User: What is the target, and where does the antibody sit on it?

Expert: It is a DUF7455 domain-containing protein from Microbacterium, possibly a single domain of it. The antibody Fv covers strands, adjoining loops, a short helix and the N-terminal segment. Every structure and outcome here is a model's prediction, not an experimental measurement.

User: The target sequence is TRANGVEVDDEDYSRATCDQCGIAVRARFVAALPSGGVLCYCGSHTRQHWTALNNLGALVVELSTV

The starting Fv is VH: QVQLQESGPGLVKPSETLSLTCTVSGGSISSILDFWGWIRQPPGKGLEWIGSIHYSGNTYYNPSLKSRVTISVDTSKNQFSLKMNSMTAADTAVYYCARGDEWRDGGGRFYAGNVFSYWGQGTLVTVSS VL: QSALTQPPSVSGAPGQRVAISCTGSSANIGAGYYVHWYQQLPRTAPKLLIYGNSYRPSGVPDRFSGSQSGTSASLVITGLQPEDEADYFCQSYDDSLSALVFGTGTKVTVL

Predicted structure:
């Protein structure tokens, strides 16, 4: 949980799953859009969508590998 | 716990450049999905988003102001800054720095940095000849 | 013309219900972007009141509630208290402006 007054019960990025593969596959990356939307992808889908993400102005952040 | 504090001059001459710094304490500026924002409010009027920066240096600007605004971050000092060129009387406002927090919806989907849950106290910047 | 329009003022007696509208368009709320609400007490910084259309941060009383339908959103205050007298702003993202946008603001007066 975050200590910032926005109480969202889920700050564990290690449990995020790939938005395209589904719950069986952990996300390795998150892509933050200017609108505030976030896409979570495995390495494969991050590579597949790389050009589209860049064209959308997304910030792509690699999640912890631990 | 997290606190934000604006610093900089309160008076700027027309055509000159405003320079403000926000110092973050009680937490790290280096956060995965938080964005660090500048928002202004002319006296008696509404709020206008100027822009936001991620600690990596990636920046989103309000296109209406983009030509005269630079936002930067210094992670070693836990600070981010606003520079706004060519100030006019219309730019007189209270300037706030704020942390835009990540959040999740009821379906568990993450959202980045666009909910401003921590704000500095604000600093009045007057543009006067 | 503002991307998110709010009534300039609303009023109610203590204990009553007031509602504040945030009228957007297909470029913002109607495009599926969430609405957040801020309370600004006189001479203070805004404070987050509602996020994600309807979620309350810790410490915000449940008499504040938010909702969204179509291209508009609403903030409802029930059991109005004197301390609720403040300015209220909605916030969303607008595709046409490529910007975070705040509503025009509503002054709530407690009679």
């Amino acid at each position: 949980t975050r200590a910032n007054g926005v109480e969202v019960d889920d700050e564990d990025y290690s449990r995020a799953t790939c938005d395209q593969c589904g719950i069986a596959v952990r996300a390795r990356f998150v892509a933050a859009l200017p609108s505030g939307g976030v896409l979570c992808y495995c390495g494969s889908h991050t590579r597949q969508h790389w050009t589209a993400l860049n064209n959308l102005g997304a910030l792509v952040v690699e999640l912890s590998t631990v | 716990q997290v606190q934000l504090q604006e610093s900089g001059p309160g008076l700027v001459k027309p055509s000159e450049t405003l320079s403000l710094t926000c110092t973050v304490s009680g937490g790290s500026i280096s956060s995965i999905l938080d964005f660090w924002g500048w928002i202004r409010q002319p006296p008696g009027k509404g709020l206008e988003w100027i822009g936001s920066i991620h600690y990596s240096g990636n920046t989103y600007y309000n296109p209406s102001l983009k030509s005269r605004v630079t936002i930067s971050v210094d992670t070693s000092k836990n600070q981010f800054s606003l520079k706004m060129n060519s100030m006019t009387a219309a730019d007189t406002a209270v300037y706030y720095c704020a942390r835009g927090d990540e959040w999740r919806d009821g379906g568990g989907r993450f959202y980045a940095g666009n909910v401003f849950s921590y704000w500095g106290q604000g600093t009045l910047v007057t543009v006067s000849s | 013309q503002s991307a998110l329009t709010q009534p300039p003022s609303v009023s109610g007696a203590p204990g009553q219900r007031v509602a504040i509208s945030c009228t957007g368009s297909s470029a913002n709320i109607g495009a599926g972007y969430y609405v957040h609400w801020y309370q600004q007490l006189p001479r203070t910084a805004p404070k987050l009141l509602i996020y994600g259309n309807s979620y309350r941060p810790s410490g915000v009383p449940d008499r504040f509630s938010g909702s969204q339908s179509g291209t508009s959103a609403s903030l409802v205050i029930t059991g109005l208290q004197p301390e609720d007298e403040a300015d209220y702003f909605c916030q969303s993202y607008d595709d046409s402006l490529s910007a975070l946008v705040f509503g025009t603001g509503t002054k709530v007066t407690v009679l």

Expert: Numbering is sequential along each chain. Antibody residues carry VH or VL, and unlabelled residues are the target's. Each step is compared with the parent sequence, the best design so far.

User: What does VH Y118V with VL S58G/Y93N do? VH Tyr118 hydrogen-bonds to the Ala3 backbone, VL Ser58 grazes Gly5, and VL Tyr93 rests against Pro34 and Ser35.

Expert: The step is predicted to be deleterious, and no reliable pose emerges. Removing the aromatic rings may cost contact surface.

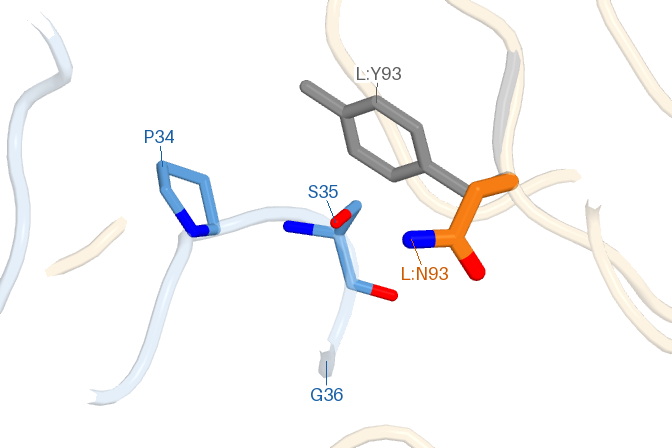
VL Y93N overlaid on the parent pose near Pro34 and Ser35, with the old side chain gray, the new one orange and target residues blue. The close-ups each come from a single predicted structure, whose polar contacts are dashed; a bond that most other predictions lack is treated as absent in the text.

User: And VH L33I/R104K/Y118F? VH Leu33 touches Tyr13, VH Arg104 has no steady partner, and VH Tyr118 bonds to Ala3.

Expert: Predicted binding is weaker. These substitutions are conservative, and with the placement uncertain, contacts cannot explain the loss.

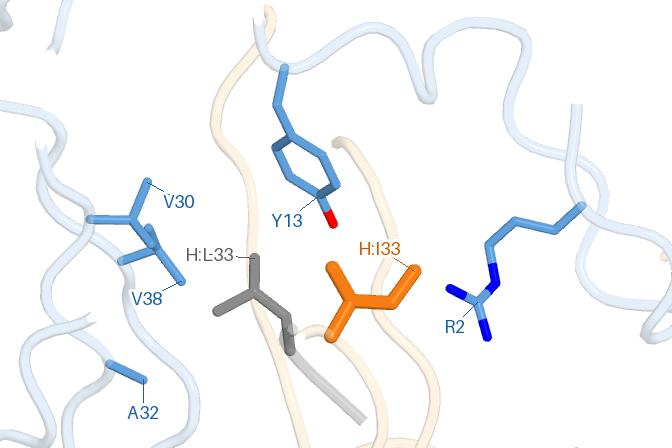
VH L33I overlaid on the parent pose near Tyr13, Val30 and Ala32.

User: What about VH L33W/F110Y/Y118S? Besides the Tyr13 and Ala3 contacts, this affects VH Phe110, which lies against Tyr13, Val38 and Cys40.

Expert: It is computed to be unfavorable, with no dependable pose. A bulky indole or an added hydroxyl might fit this largely nonpolar patch poorly.

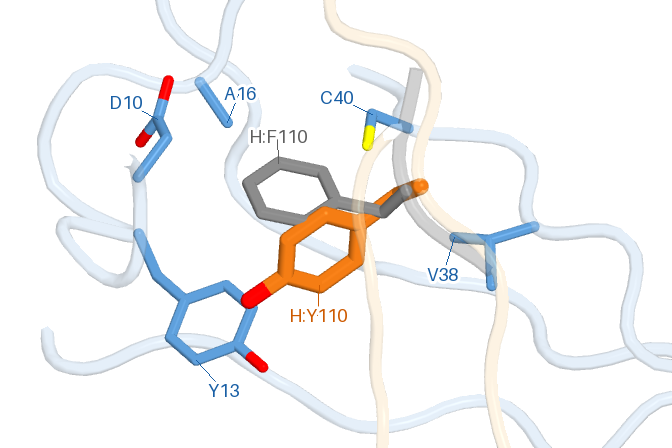
VH F110Y overlaid on the parent pose near Tyr13, Val38 and Cys40.

User: VH Arg99 sits near the like-charged Arg2, VH Tyr118 bonds to Ala3, and VL Tyr51 touches Val6. How does VH R99I/Y118W with VL Y51F fare?

Expert: It is predicted to be damaging, and the docking is unresolved. Any relief of charge repulsion apparently fails to offset the other effects.

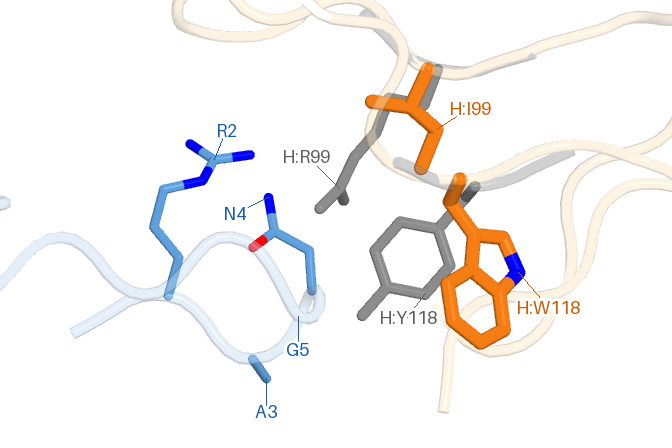
VH Y118W/R99I overlaid on the parent pose near Arg2 and Ala3.

User: And VH Y60S/R104G/F110S? VH Tyr60 touches Pro34 and hydrogen-bonds to the Ala32 and Gly57 backbones, VH Arg104 is unengaged, and VH Phe110 covers the Val38 patch.

Expert: Predicted binding weakens, without a trustworthy pose. Serine probably lacks the reach and nonpolar surface of either ring.

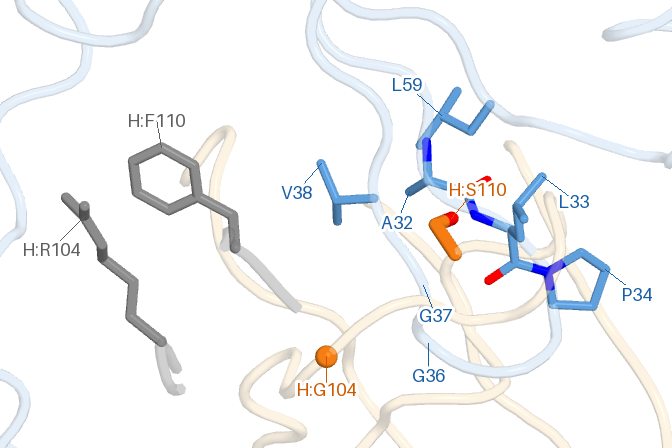
VH F110S/R104G overlaid on the parent pose near Gly37 and Val38.

User: What of VH L33M/R99T/R104K? The old residues touch Tyr13, sit near Arg2 and lack a steady partner, respectively.

Expert: This is computed to be unfavorable. No clear binding mode appears, so the cause stays open.

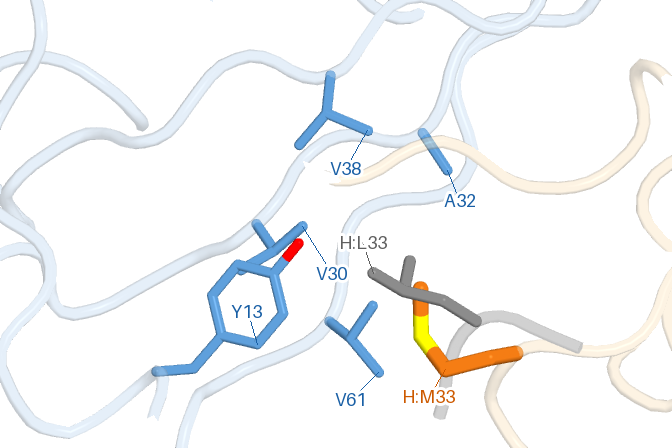
VH L33M near Tyr13, Val30 and Val38.

User: How about VH F35L/Y111S with VL P57H? VH Phe35 contacts Ala32 and Leu59, VH Tyr111 lies over Gly37, and VL Pro57 brushes Gly5.

Expert: The combination is predicted to be deleterious and yields no settled pose. Flat rings suit surfaces of small residues, and smaller replacements may leave gaps.

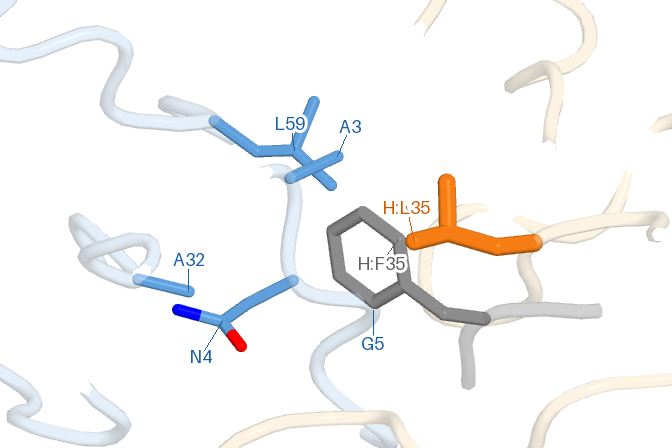
VH F35L near Ala32 and Leu59.

User: And VH F35Q/F110V/S117N? The phenylalanines cover the Leu59 and Val38 patches, while VH Ser117 skims Asn4.

Expert: Predicted binding is weaker, and the orientation is uncertain. Glutamine is polar and valine short, so both patches plausibly lose hydrophobic cover.

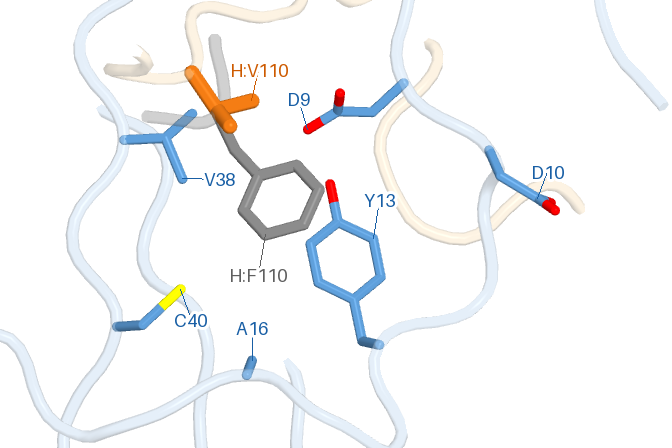
VH F110V near Tyr13, Val38 and Cys40.

User: What does VH R104F/N114D/Y118H do? VH Arg104 has no regular contact, while VH Asn114 and VH Tyr118 hydrogen-bond to the Ser35 and Ala3 backbones.

Expert: It is predicted to be damaging, with no credible pose. Aspartate lacks asparagine's side-chain hydrogen-bond donor, which may contribute.

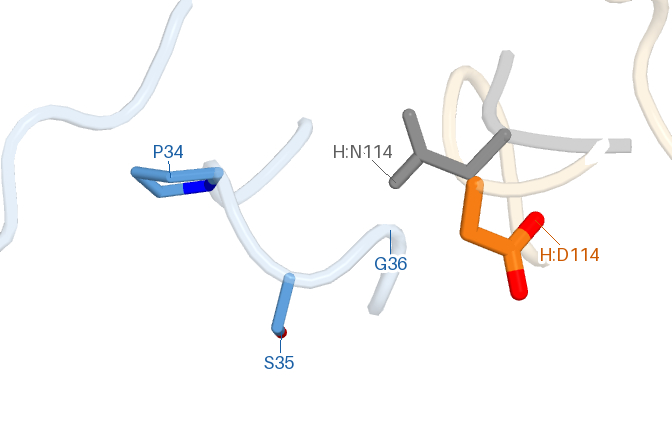
VH N114D overlaid on the parent pose near Ser35 and Gly36.

User: And VH L33Y/R104V/A112V? VH Leu33 meets Tyr13, VH Arg104 is free, and VH Ala112 forms a backbone-to-backbone hydrogen bond with Gly36.

Expert: The result is computed to be unfavorable. Extra bulk could crowd the interface, though the pose is too uncertain to tell.

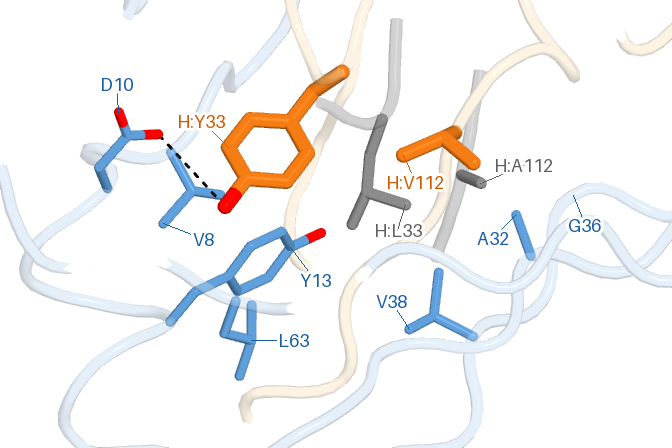
VH L33Y/A112V near Tyr13 and Gly36.

User: What about VH E102F/R104K with VL Y51W? VH Glu102 salt-bridges Arg2 and both touches and hydrogen-bonds to Tyr13. VH Arg104 is unpaired, and VL Tyr51 contacts Val6.

Expert: Predicted binding is weaker. Phenylalanine cannot make glutamate's polar bonds, but no reliable pose shows which substitution matters.

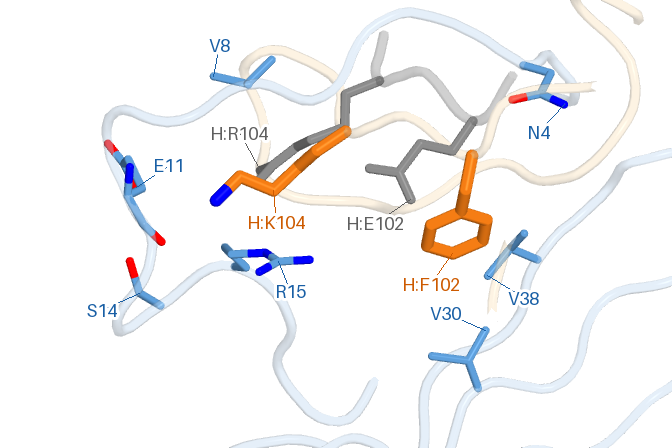
VH E102F/R104K near Val8, Glu11 and Val38.

User: And VH N58T/E102F/V115L? VH Asn58 touches Leu59, VH Glu102 engages Arg2 and Tyr13, and VH Val115 has no steady contact.

Expert: This is predicted to be strongly beneficial and becomes the parent sequence. VH Thr58 keeps the Leu59 contact, VH Phe102 lies against Tyr13, and VH Leu115 stays unengaged. Aromatic packing may outweigh the lost polar bonds. However, VH E102F also appears in the previous step, so its companions matter and no substitution earns sole credit.

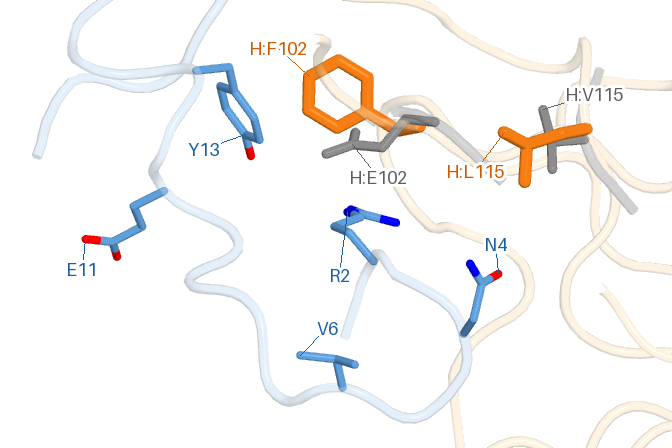
VH E102F/V115L near Arg2, Val6 and Tyr13.

User: From that parent, what does VH S31R/L33F/S117D do? VH Ser31 has no steady partner, VH Leu33 now touches Val30, and VH Ser117 grazes Asn4.

Expert: Predicted binding is much weaker, and the pose becomes unreliable. Phenylalanine may be too large for the leucine's space, although the added charges could also matter.

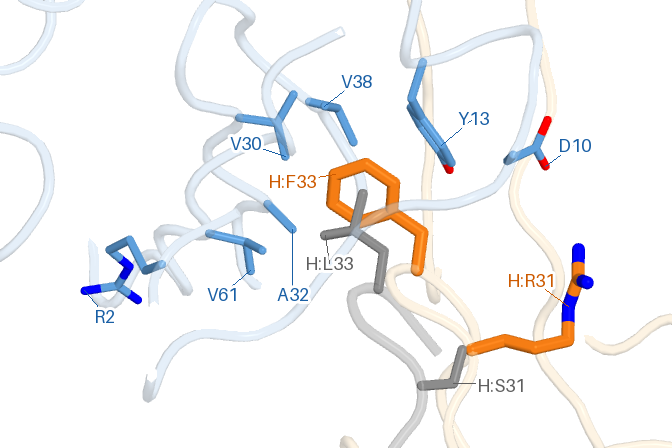
VH L33F/S31R near Asp10, Tyr13 and Val30.

User: And VH F102R/A112G with VL Y93R? The old residues contact Tyr13, the Gly36 backbone, and Pro34 with Ser35, respectively.

Expert: It is computed to be highly unfavorable, with no convincing pose. Arginines probably replace the aromatic contacts poorly, and glycine may loosen the loop.

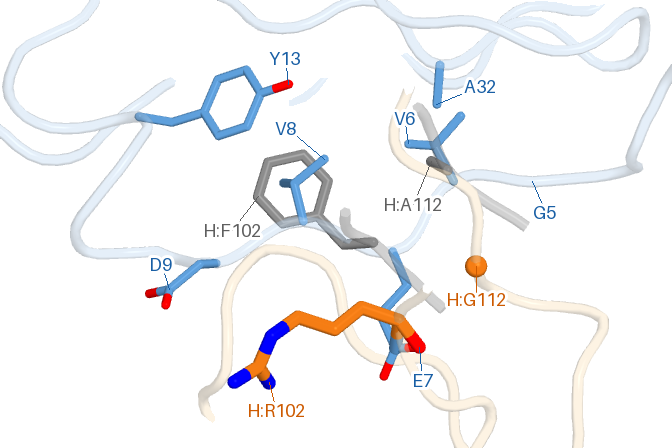
VH F102R/A112G near Val8, Asp9 and Tyr13.

User: How about VH S31R/D101P/S117D? VH Ser31 is unengaged, while VH Asp101 and VH Ser117 only brush Asn4.

Expert: The step is predicted to be advantageous, and all these substitutions carry forward. VH Arg31 salt-bridges Asp10 and hydrogen-bonds to the Val8 backbone. VH Pro101 rests on Val6, while VH Asp117 touches Gly5 and Val6 and bonds to the Val6 backbone. VH Ile32 also gains Leu63, and VH Leu33 gains Ala32 and Val38.

Proline may stiffen the loop against the N-terminal segment. Since VH S31R/S117D fares badly alongside VH L33F, the difference lies in keeping leucine, adding proline, or both.

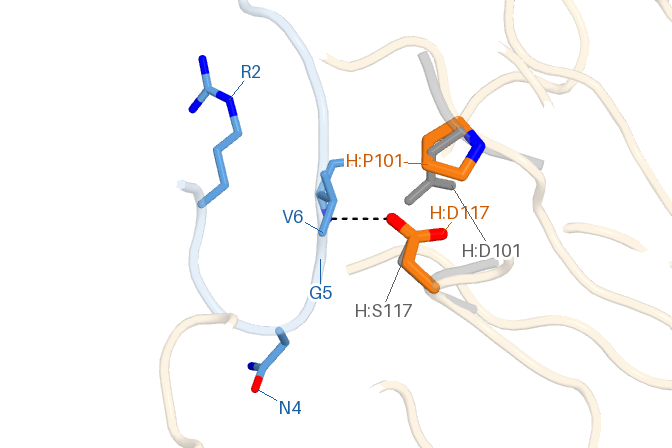
VH S117D/D101P near Asn4, Gly5 and Val6.

User: What of VH N114Y/Y118M with VL Y93R? VH Asn114 now touches Gly36, and VH Tyr118 covers Asn4 and Gly5, bonding to the Gly5 backbone. VL Tyr93 meets Pro34 and Ser35.

Expert: This is predicted to be severely damaging. VH Tyr114 spans Pro34 through Gly36 and bonds to the Pro34 backbone, but VH Met118 only skims its partners and VL Arg93 keeps just Ser35. The VH Arg31 salt bridge disappears, as do the contacts of VH Phe35 with Ala32 and VH Thr58 with Leu59. Such distant losses suggest that the whole antibody shifts.

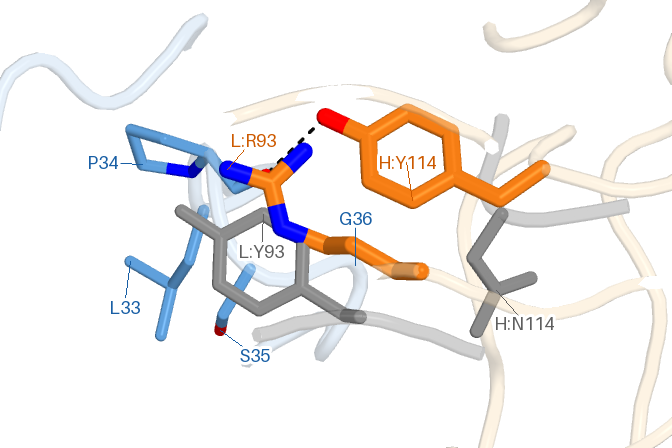
VH N114Y with VL Y93R near Pro34, Ser35 and Gly36.

User: And VH T58R/Y111Q/A112G? VH Thr58 touches Leu59, VH Tyr111 covers Gly36 and Gly37, and VH Ala112 pairs with the Gly36 backbone.

Expert: Predicted binding is weaker. VH Arg58 keeps Leu59 and adds bonds to the Gly57 and Ala58 backbones, VH Gly112 keeps its pairing, and VH Asn114 gains a bond to the Ser35 backbone. However, VH Gln111 makes only glancing contact, VH Leu33 loses Ala32 and Leu59, and VH Arg99 loses a salt bridge with Glu7. The new hydrogen bonds apparently do not repay those losses.

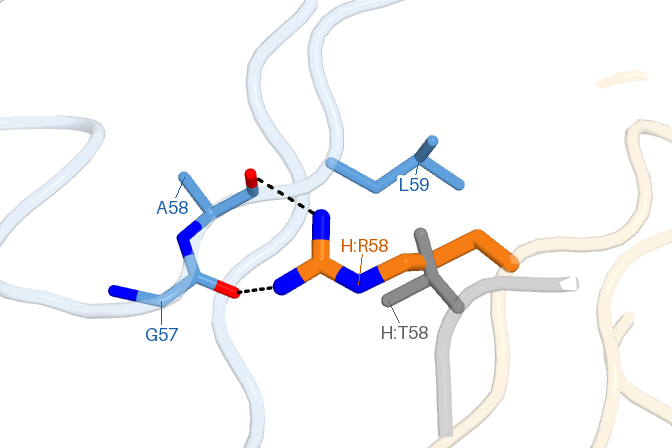
VH T58R near Gly57, Ala58 and Leu59.

User: Which design is best overall?

Expert: The one carrying VH S31R/N58T/D101P/E102F/V115L/S117D. Its predicted binding is far stronger than the starting design's, though the modelled interface is only moderately confident.

Its sequence is VH: QVQLQESGPGLVKPSETLSLTCTVSGGSISRILDFWGWIRQPPGKGLEWIGSIHYSGTTYYNPSLKSRVTISVDTSKNQFSLKMNSMTAADTAVYYCARGPFWRDGGGRFYAGNLFDYWGQGTLVTVSS VL: QSALTQPPSVSGAPGQRVAISCTGSSANIGAGYYVHWYQQLPRTAPKLLIYGNSYRPSGVPDRFSGSQSGTSASLVITGLQPEDEADYFCQSYDDSLSALVFGTGTKVTVL

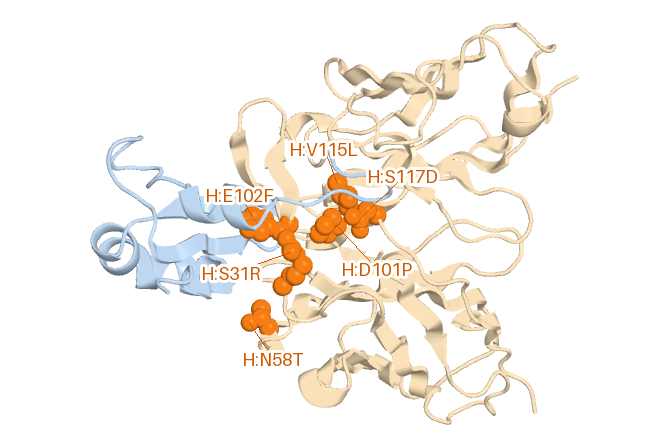
The final complex, with the target pale blue, the binder pale orange and changed side chains as orange spheres.

User: So what does this target want from a binder?

Expert: The predictions favor a hydrophobic center. Aromatic VH Phe102 and VH Phe110 cover Tyr13 and Val38, while aliphatic VH Ile32 and VH Leu33, with VH Phe35, cover the strand face around Ala32, Leu59 and Val61. Tyrosines at VH 60, VH 111 and VL 93 suit the stretch from Pro34 to Gly37.

Backbone hydrogen bonds appear to align the loop: VH Phe102 with Val8, VH Phe110 with Val38, and VH Ala112 with Gly36. VH Pro101, VH Asp117 and VH Tyr118 hold the segment around Gly5 and Val6. At the acidic rim, arginines at VH 31, VH 99 and VH 104 pair with Asp10, Glu7 and Asp12.

The predictions disfavor combinations that replace VH Leu33, VH Phe110 or VH Tyr118, or trade contacting rings for small or charged side chains. Because substitutions always come in groups here, these preferences remain inferences about individual positions.